# Side-chain swaps in a nanobody against a DUF1987 domain-containing protein

The target was a DUF1987 domain-containing protein from Bacteroidales.

Target sequence: MDTLKIEEKLDSPMVFADAQNGYFEIKGKSLPEDAVEFYTPLDKYVAEYIKNPQPKTVFNLKLEYLNTSSSKKILDIISHFEKLPSQGYEVELNWYHRDDDQDMIDEGIEFAHMTTLKVNFIAEQ

Starting nanobody, numbered sequentially along the chain: DVQLVESGGGLVQAGGSLRLSCAASGFTIGDASTYWGRQAPGKGREWVSGILSGGGLTAYASSVKGRFTISRDNAKNTLYLQMNNLKPEDTALYYCAKSKGRRSRGAYWGQGTQVTVSS

Predicted starting complex, target first:
Amino acid sequence: MDTLKIEEKLDSPMVFADAQNGYFEIKGKSLPEDAVEFYTPLDKYVAEYIKNPQPKTVFNLKLEYLNTSSSKKILDIISHFEKLPSQGYEVELNWYHRDDDQDMIDEGIEFAHMTTLKVNFIAEQ
Amino acid sequence: DVQLVESGGGLVQAGGSLRLSCAASGFTIGDASTYWGRQAPGKGREWVSGILSGGGLTAYASSVKGRFTISRDNAKNTLYLQMNNLKPEDTALYYCAKSKGRRSRGAYWGQGTQVTVSS
Repeated sequence: MDTLKIEEKLDSPMVFADAQNGYFEIKGKSLPEDAVEFYTPLDKYVAEYIKNPQPKTVFNLKLEYLNTSSSKKILDIISHFEKLPSQGYEVELNWYHRDDDQDMIDEGIEFAHMTTLKVNFIAEQ
Repeated sequence: DVQLVESGGGLVQAGGSLRLSCAASGFTIGDASTYWGRQAPGKGREWVSGILSGGGLTAYASSVKGRFTISRDNAKNTLYLQMNNLKPEDTALYYCAKSKGRRSRGAYWGQGTQVTVSS
């Protein structure tokens, strides 16, 4: 599979997906007008990836802000990976946050409770 | 004024346990998201655990999950961190924190309580 790259803009995040290396990243502010349309390319990419995943998959969530529609779509995308650990694959889901950004820490806590994947909390800066 | 006062730190051998307390004033602890963080000498701050307002959902840094338990007592307006199976790498100044609110950067922090784990 070729890499998926979506360029960061003021109100939509950068998206990077690399099936050959098992690496996925979303970075920036996620406020798209249509979150379904924005995230559909990543959702389709992940749905194909999980058919033949790498032994280890890393998904880095480096979000500065996240609206409700984006949160729901990202959770849907993450749910594709939930069966991988029981199939013997390693999945590392990393929630990056600034120490002084309590709203994003709270969002990460809610994410961790809505998925069966282990969520690592990583302080930035 | 919001104040957070930590206590319960000390010197403990590896494998031991400590319970930290954070007495809160100036707000009702159940109405805010609150957190434990730590800072080891020469290192940046590390978020350790959090408990959300209202329903009390909790989360932990991967380095402490399964060993540490966050809780609160709304009647005493106090946040707790039960630390079990302590390791030398848990040595740090531990502090509790409260968010200043939505759209506000930063947090209220306590002065911290020192935890030292000897090997």

All structures and effects on binding described here were computed, not measured.

## S33T

The first mutant added a methyl group to the binder's S33, a CDR1 serine that hydrogen-bonded to D106 on a target helix. Computationally, the binder carrying S33T bound less favorably than the starting design, which remained the current lead.

The model could not place this mutant with confidence, so there were no new contacts to read. Since threonine keeps the hydroxyl, its extra branch may have crowded the site or turned that hydroxyl away from the aspartate.

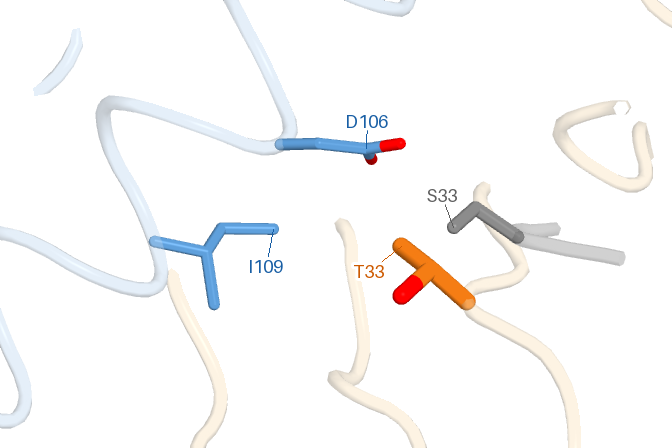
S33T near target D106 and I109, with the old side chain in gray, the new one in orange and target residues in blue. Here and below, any dashes link polar atoms that lie close in one sampled model; the text goes by what most predictions agree on, which may be fewer bonds.

## S99R

In CDR3, the binder's S99 rested against target Q102 and was swapped for arginine. The model's output for S99R was greatly improved binding.

The arginine kept the Q102 contact and reached target D103 and D106, forming a salt bridge with each. Elsewhere, binder Y35 gained packing against target D106, binder W47 met target D99, and binder S62 made a backbone-to-backbone hydrogen bond with target F121. D103 and D106 lie about a helical turn apart, so one long, positive side chain could serve both, which probably drove the gain. This mutant became the current lead.

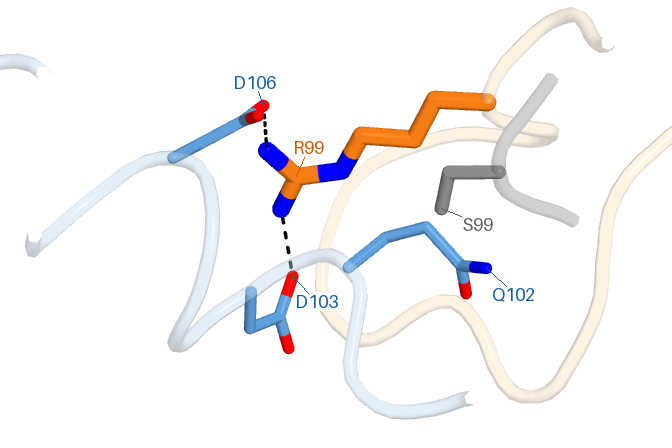
S99R with target Q102, D103 and D106.

## L57F

The binder's L57, in CDR2, lay against target H113 and was replaced by phenylalanine. With L57F, the binder's predicted hold on the target loosened sharply, and the swap was dropped.

No reliable bound arrangement emerged. An aromatic ring can stack on histidine, but it is larger and more rigid than leucine and may not have fitted here.

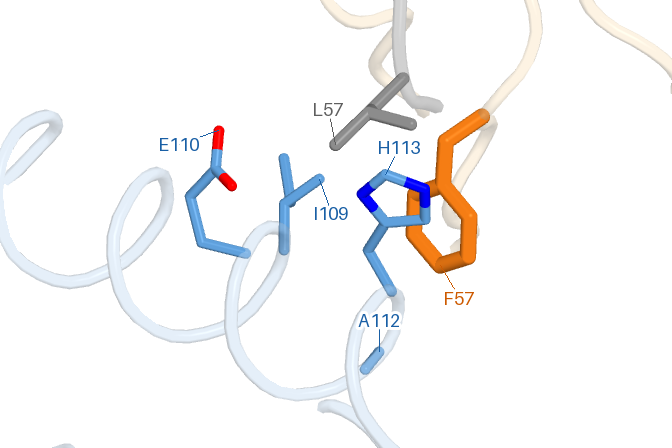
L57F with target I109, E110, A112 and H113.

## R99T

Threonine next replaced the binder's R99, which touched target Q102 and paired with D103 and D106. R99T was expected to weaken binding greatly relative to the current lead, so arginine stayed.

The modelled complex was too uncertain to inspect. A short, neutral side chain cannot make either salt bridge, however, and that was the likeliest cost.

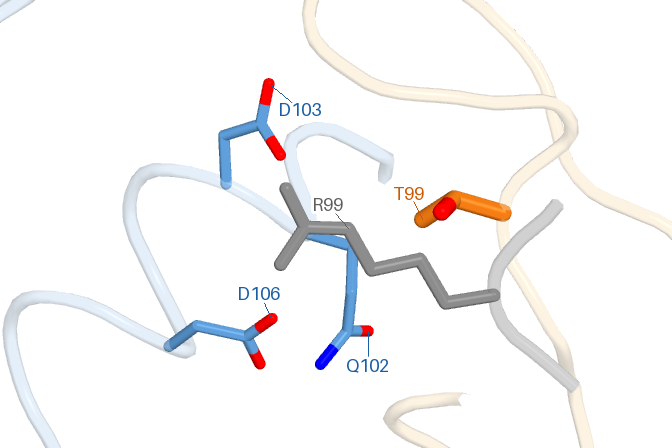
R99T with target Q102, D103 and D106.

## L52Y

The binder's L52, in CDR2, sat across target D106, I109 and E110 and was changed to tyrosine. In the L52Y mutant, the predicted interaction was much weaker than in the current lead, which kept its leucine.

The model offered no trustworthy placement. Leucine plausibly suited the nonpolar surface of target I109, whereas a long phenolic side chain may have pushed the helix away.

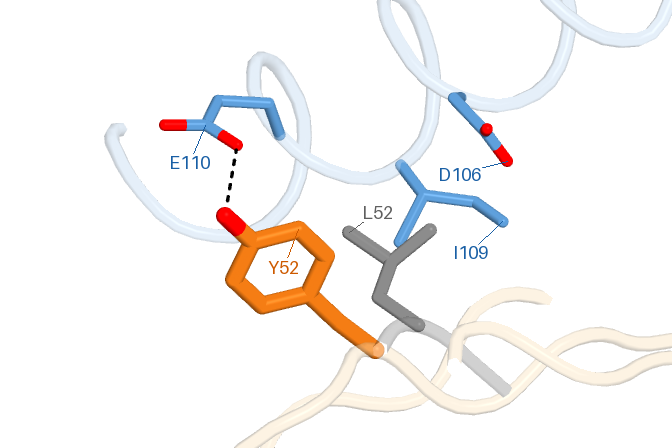
L52Y with target D106, I109 and E110.

## T34N

The binder's T34, in CDR1, had no consistent contact with the target and was swapped for asparagine. Computationally, the binder carrying T34N bound more favorably than the current lead.

The asparagine made no consistent contact either, so the contacts did not explain the gain. An indirect effect on its binder neighbors S33 and Y35 was possible, but only a guess. The current lead now carried T34N+S99R.

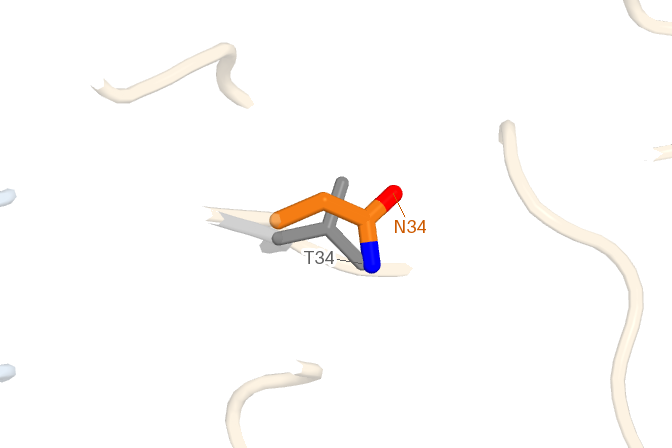
T34N, with no target residue close enough to be drawn.

## Y35Q

Glutamine replaced the adjacent binder residue Y35, which packed against target Q102 and D106 and hydrogen-bonded to the latter. For Y35Q, the model returned severely impaired binding, and tyrosine was retained.

There was no dependable structure to examine. Glutamine can also donate a hydrogen bond, so the loss suggested that tyrosine's reach and broad, rigid ring mattered.

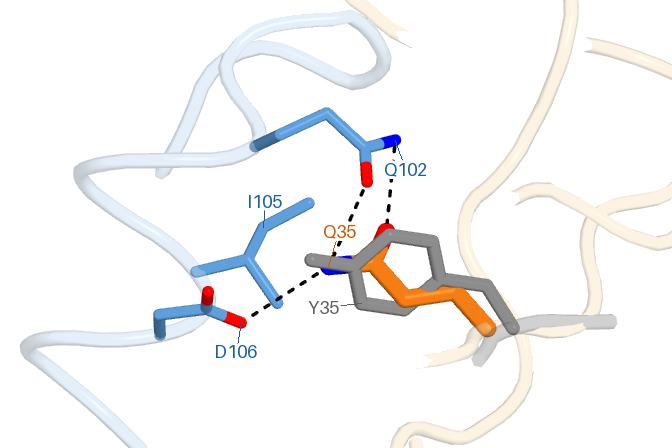
Y35Q with target Q102, I105 and D106.

## R99P

This mutant put proline in place of binder R99, the partner of target Q102, D103 and D106. With R99P, the modelled grip on the target became far looser, and the current lead stood.

Proline touched only Q102, and both salt bridges were gone. Binder Y35 also lost its packing and hydrogen bond with target D106, and binder W47 its backbone hydrogen bond with target D99. Binder R103 gained a backbone hydrogen bond to target D103, but binder R105 came near the like charge of target R98. As with threonine, losing the charge pairing probably did much of the damage, perhaps compounded by proline's constraint on the backbone.

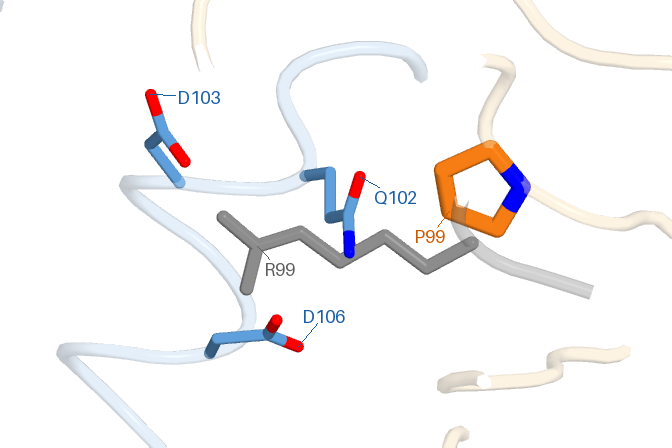
R99P with target Q102, D103 and D106.

## G106T

The binder's G106, in CDR3, only grazed target Q102 and was changed to threonine. G106T was expected to weaken binding and was not carried forward.

Threonine still hardly met Q102, while the neighboring binder A107 lost its packing there. Binder R103 picked up contacts with target Y65 and D103, evidently without compensating. Glycine may have allowed a loop shape that a branched residue disfavored.

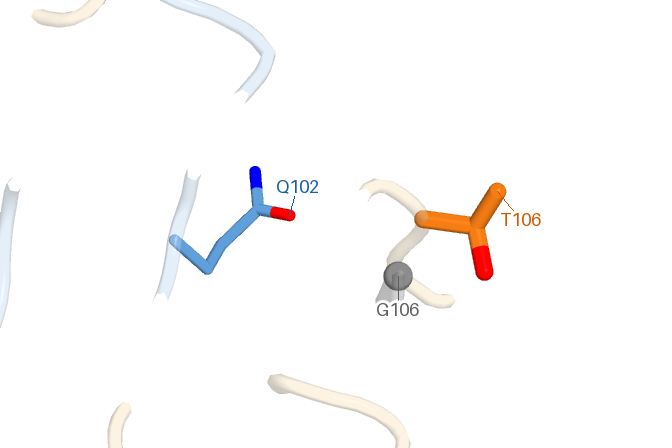
G106T with target Q102.

## S53A

Alanine replaced the binder's S53, a CDR2 residue with no lasting target contact. In the S53A mutant, the computed interaction was essentially preserved, and the current lead kept its serine.

Alanine did not engage the target either, suggesting that the hydroxyl contributed little to the interface.

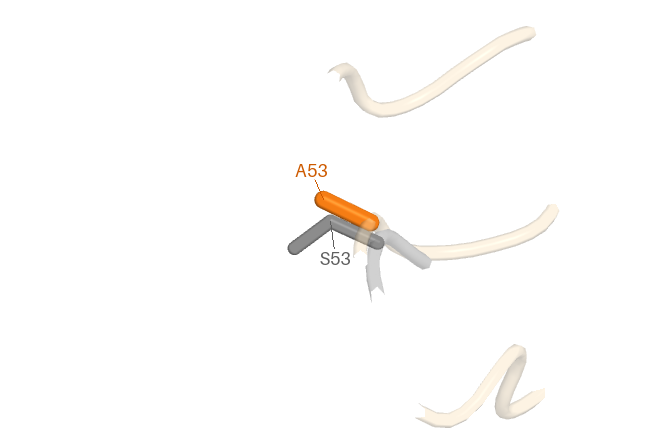
S53A, with no target residue near enough to be shown.

## G106S

Binder G106, with its glancing touch on target Q102, was next swapped for serine. Computationally, G106S bound less favorably than the current lead, so glycine remained.

Serine merely brushed Q102, and binder A107 again lost its packing on that residue. Two different side chains had produced the same loss, which pointed to a need for glycine's small size or backbone freedom.

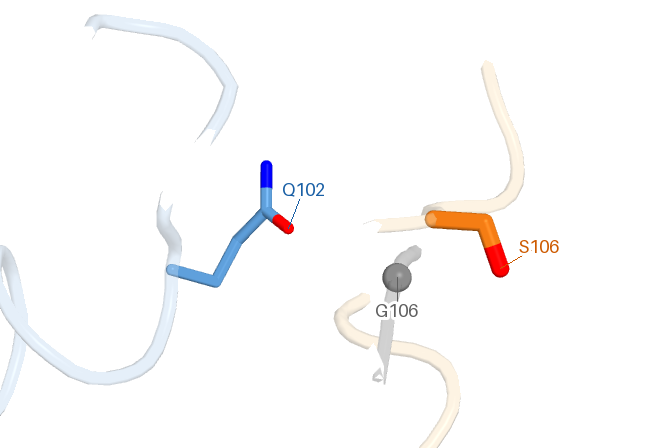
G106S with target Q102.

## A59V

The binder's A59, in CDR2, nestled against target I109 on the helix and F121 on a strand, and was enlarged to valine. The model's verdict on A59V was heavily impaired binding, and alanine stayed.

The mutant could not be positioned reliably. Valine suits nonpolar neighbors chemically, so the likely problem was space: two extra methyl groups may have wedged the surfaces apart.

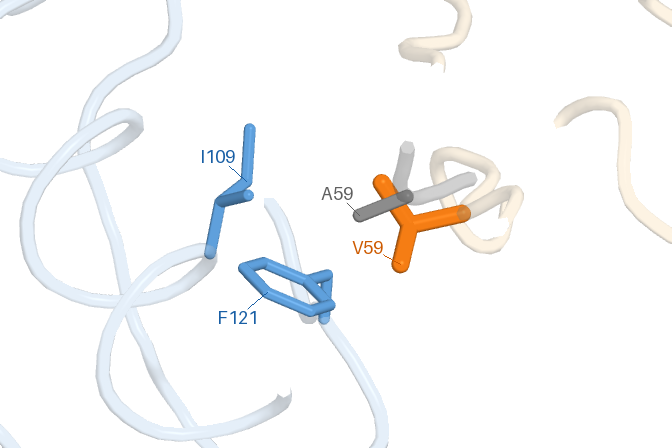
A59V with target I109 and F121.

## L57A

Binder L57, which leaned on target H113, was trimmed to alanine. With L57A, the predicted hold on the target was about unchanged, and the current lead kept leucine.

Alanine still packed against H113, although binder T58 lost its backbone hydrogen bond to that histidine. A small nonpolar contact apparently sufficed here.

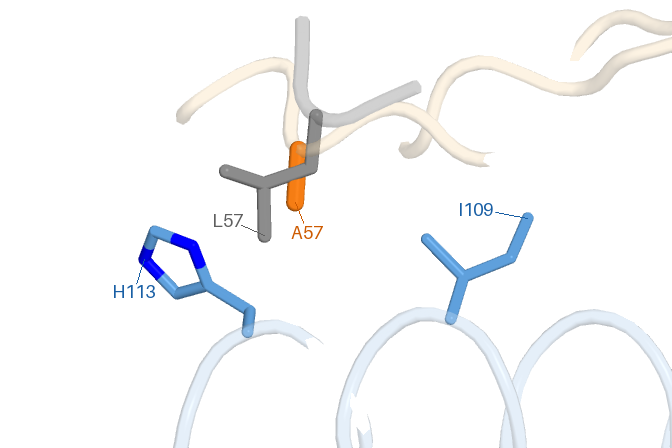
L57A with target I109 and H113.

## L57S

Serine then replaced the same binder leucine beside target H113. L57S was expected to weaken binding relative to the current lead and was set aside.

Serine both touched H113 and hydrogen-bonded to it. Binder G106 gained a backbone hydrogen bond to target Q102, while binder R105 approached target R98. That repulsion, or the cost of stripping water from a hydroxyl, may have outweighed the added bonds.

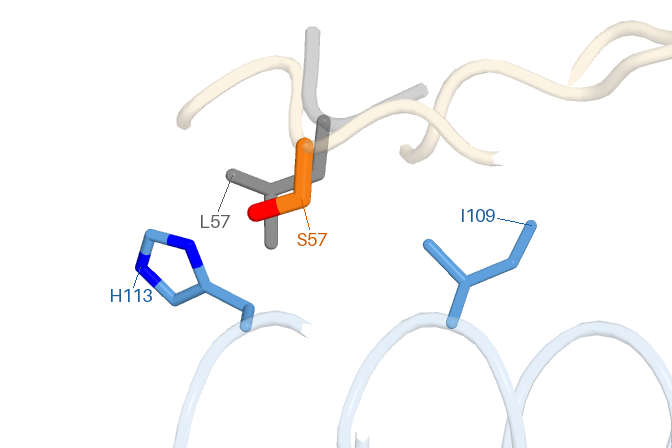
L57S with target I109 and H113.

## L57T

Threonine was also tried in place of binder L57, the packing partner of target H113. In the L57T mutant, the modelled interaction was greatly weakened, leaving the current lead in place.

Threonine contacted both target I109 and H113, and binder T58 lost its backbone hydrogen bond to H113. Alanine had lost that bond without penalty, so the contacts alone did not explain the drop. A polar group combined with branching next to the backbone may have been a poor fit.

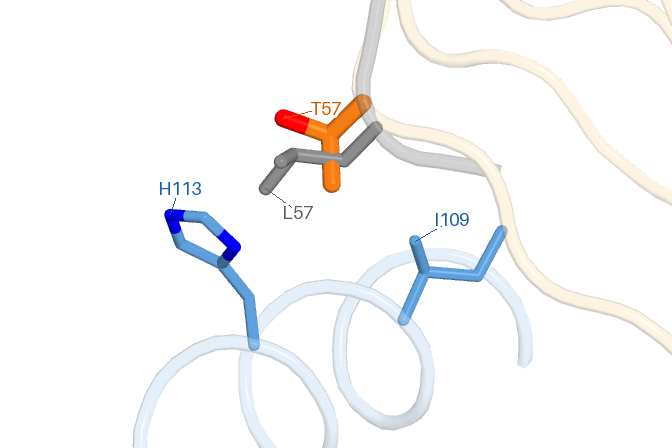
L57T with target I109 and H113.

## T34N+S99R and what the target wants

The best design overall was T34N+S99R. It was predicted to bind far better than the starting nanobody, with moderate confidence in the modelled interface.

Final sequence: DVQLVESGGGLVQAGGSLRLSCAASGFTIGDASNYWGRQAPGKGREWVSGILSGGGLTAYASSVKGRFTISRDNAKNTLYLQMNNLKPEDTALYYCAKRKGRRSRGAYWGQGTQVTVSS

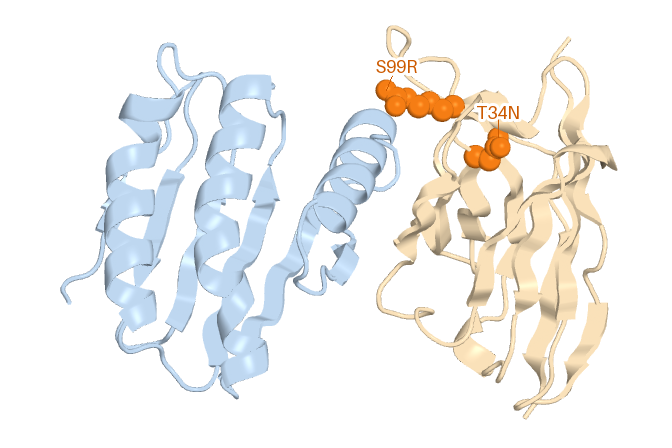
The final complex, with the target in pale blue, the binder in pale orange and the side chains changed by T34N+S99R as orange spheres.

The predictions favored a binder that met the target's acidic helix with a long, positive side chain at position 99, where arginine paired with target D103 and D106. Binder S33 and Y35 supplied a small hydroxyl and an aromatic one to the same D106. Between them, asparagine was preferred to threonine at binder position 34, for reasons the contacts did not reveal.

Around that polar center, the predictions favored closely fitted packing: binder L52 against target D106, I109 and E110, a small A59 against target I109 and F121, and leucine or alanine at 57 against target H113. The binder's framework W47 covered target H97, D99, I105 and F121, although it was never varied. Glycine was preferred at binder position 106, probably because it let A107 rest on target Q102.

The swaps to avoid in the binder, on these predictions, were added bulk at 33, 52 or 59, an aromatic or small polar residue at 57, a side chain at 106, and loss of the ring at 35 or the arginine at 99.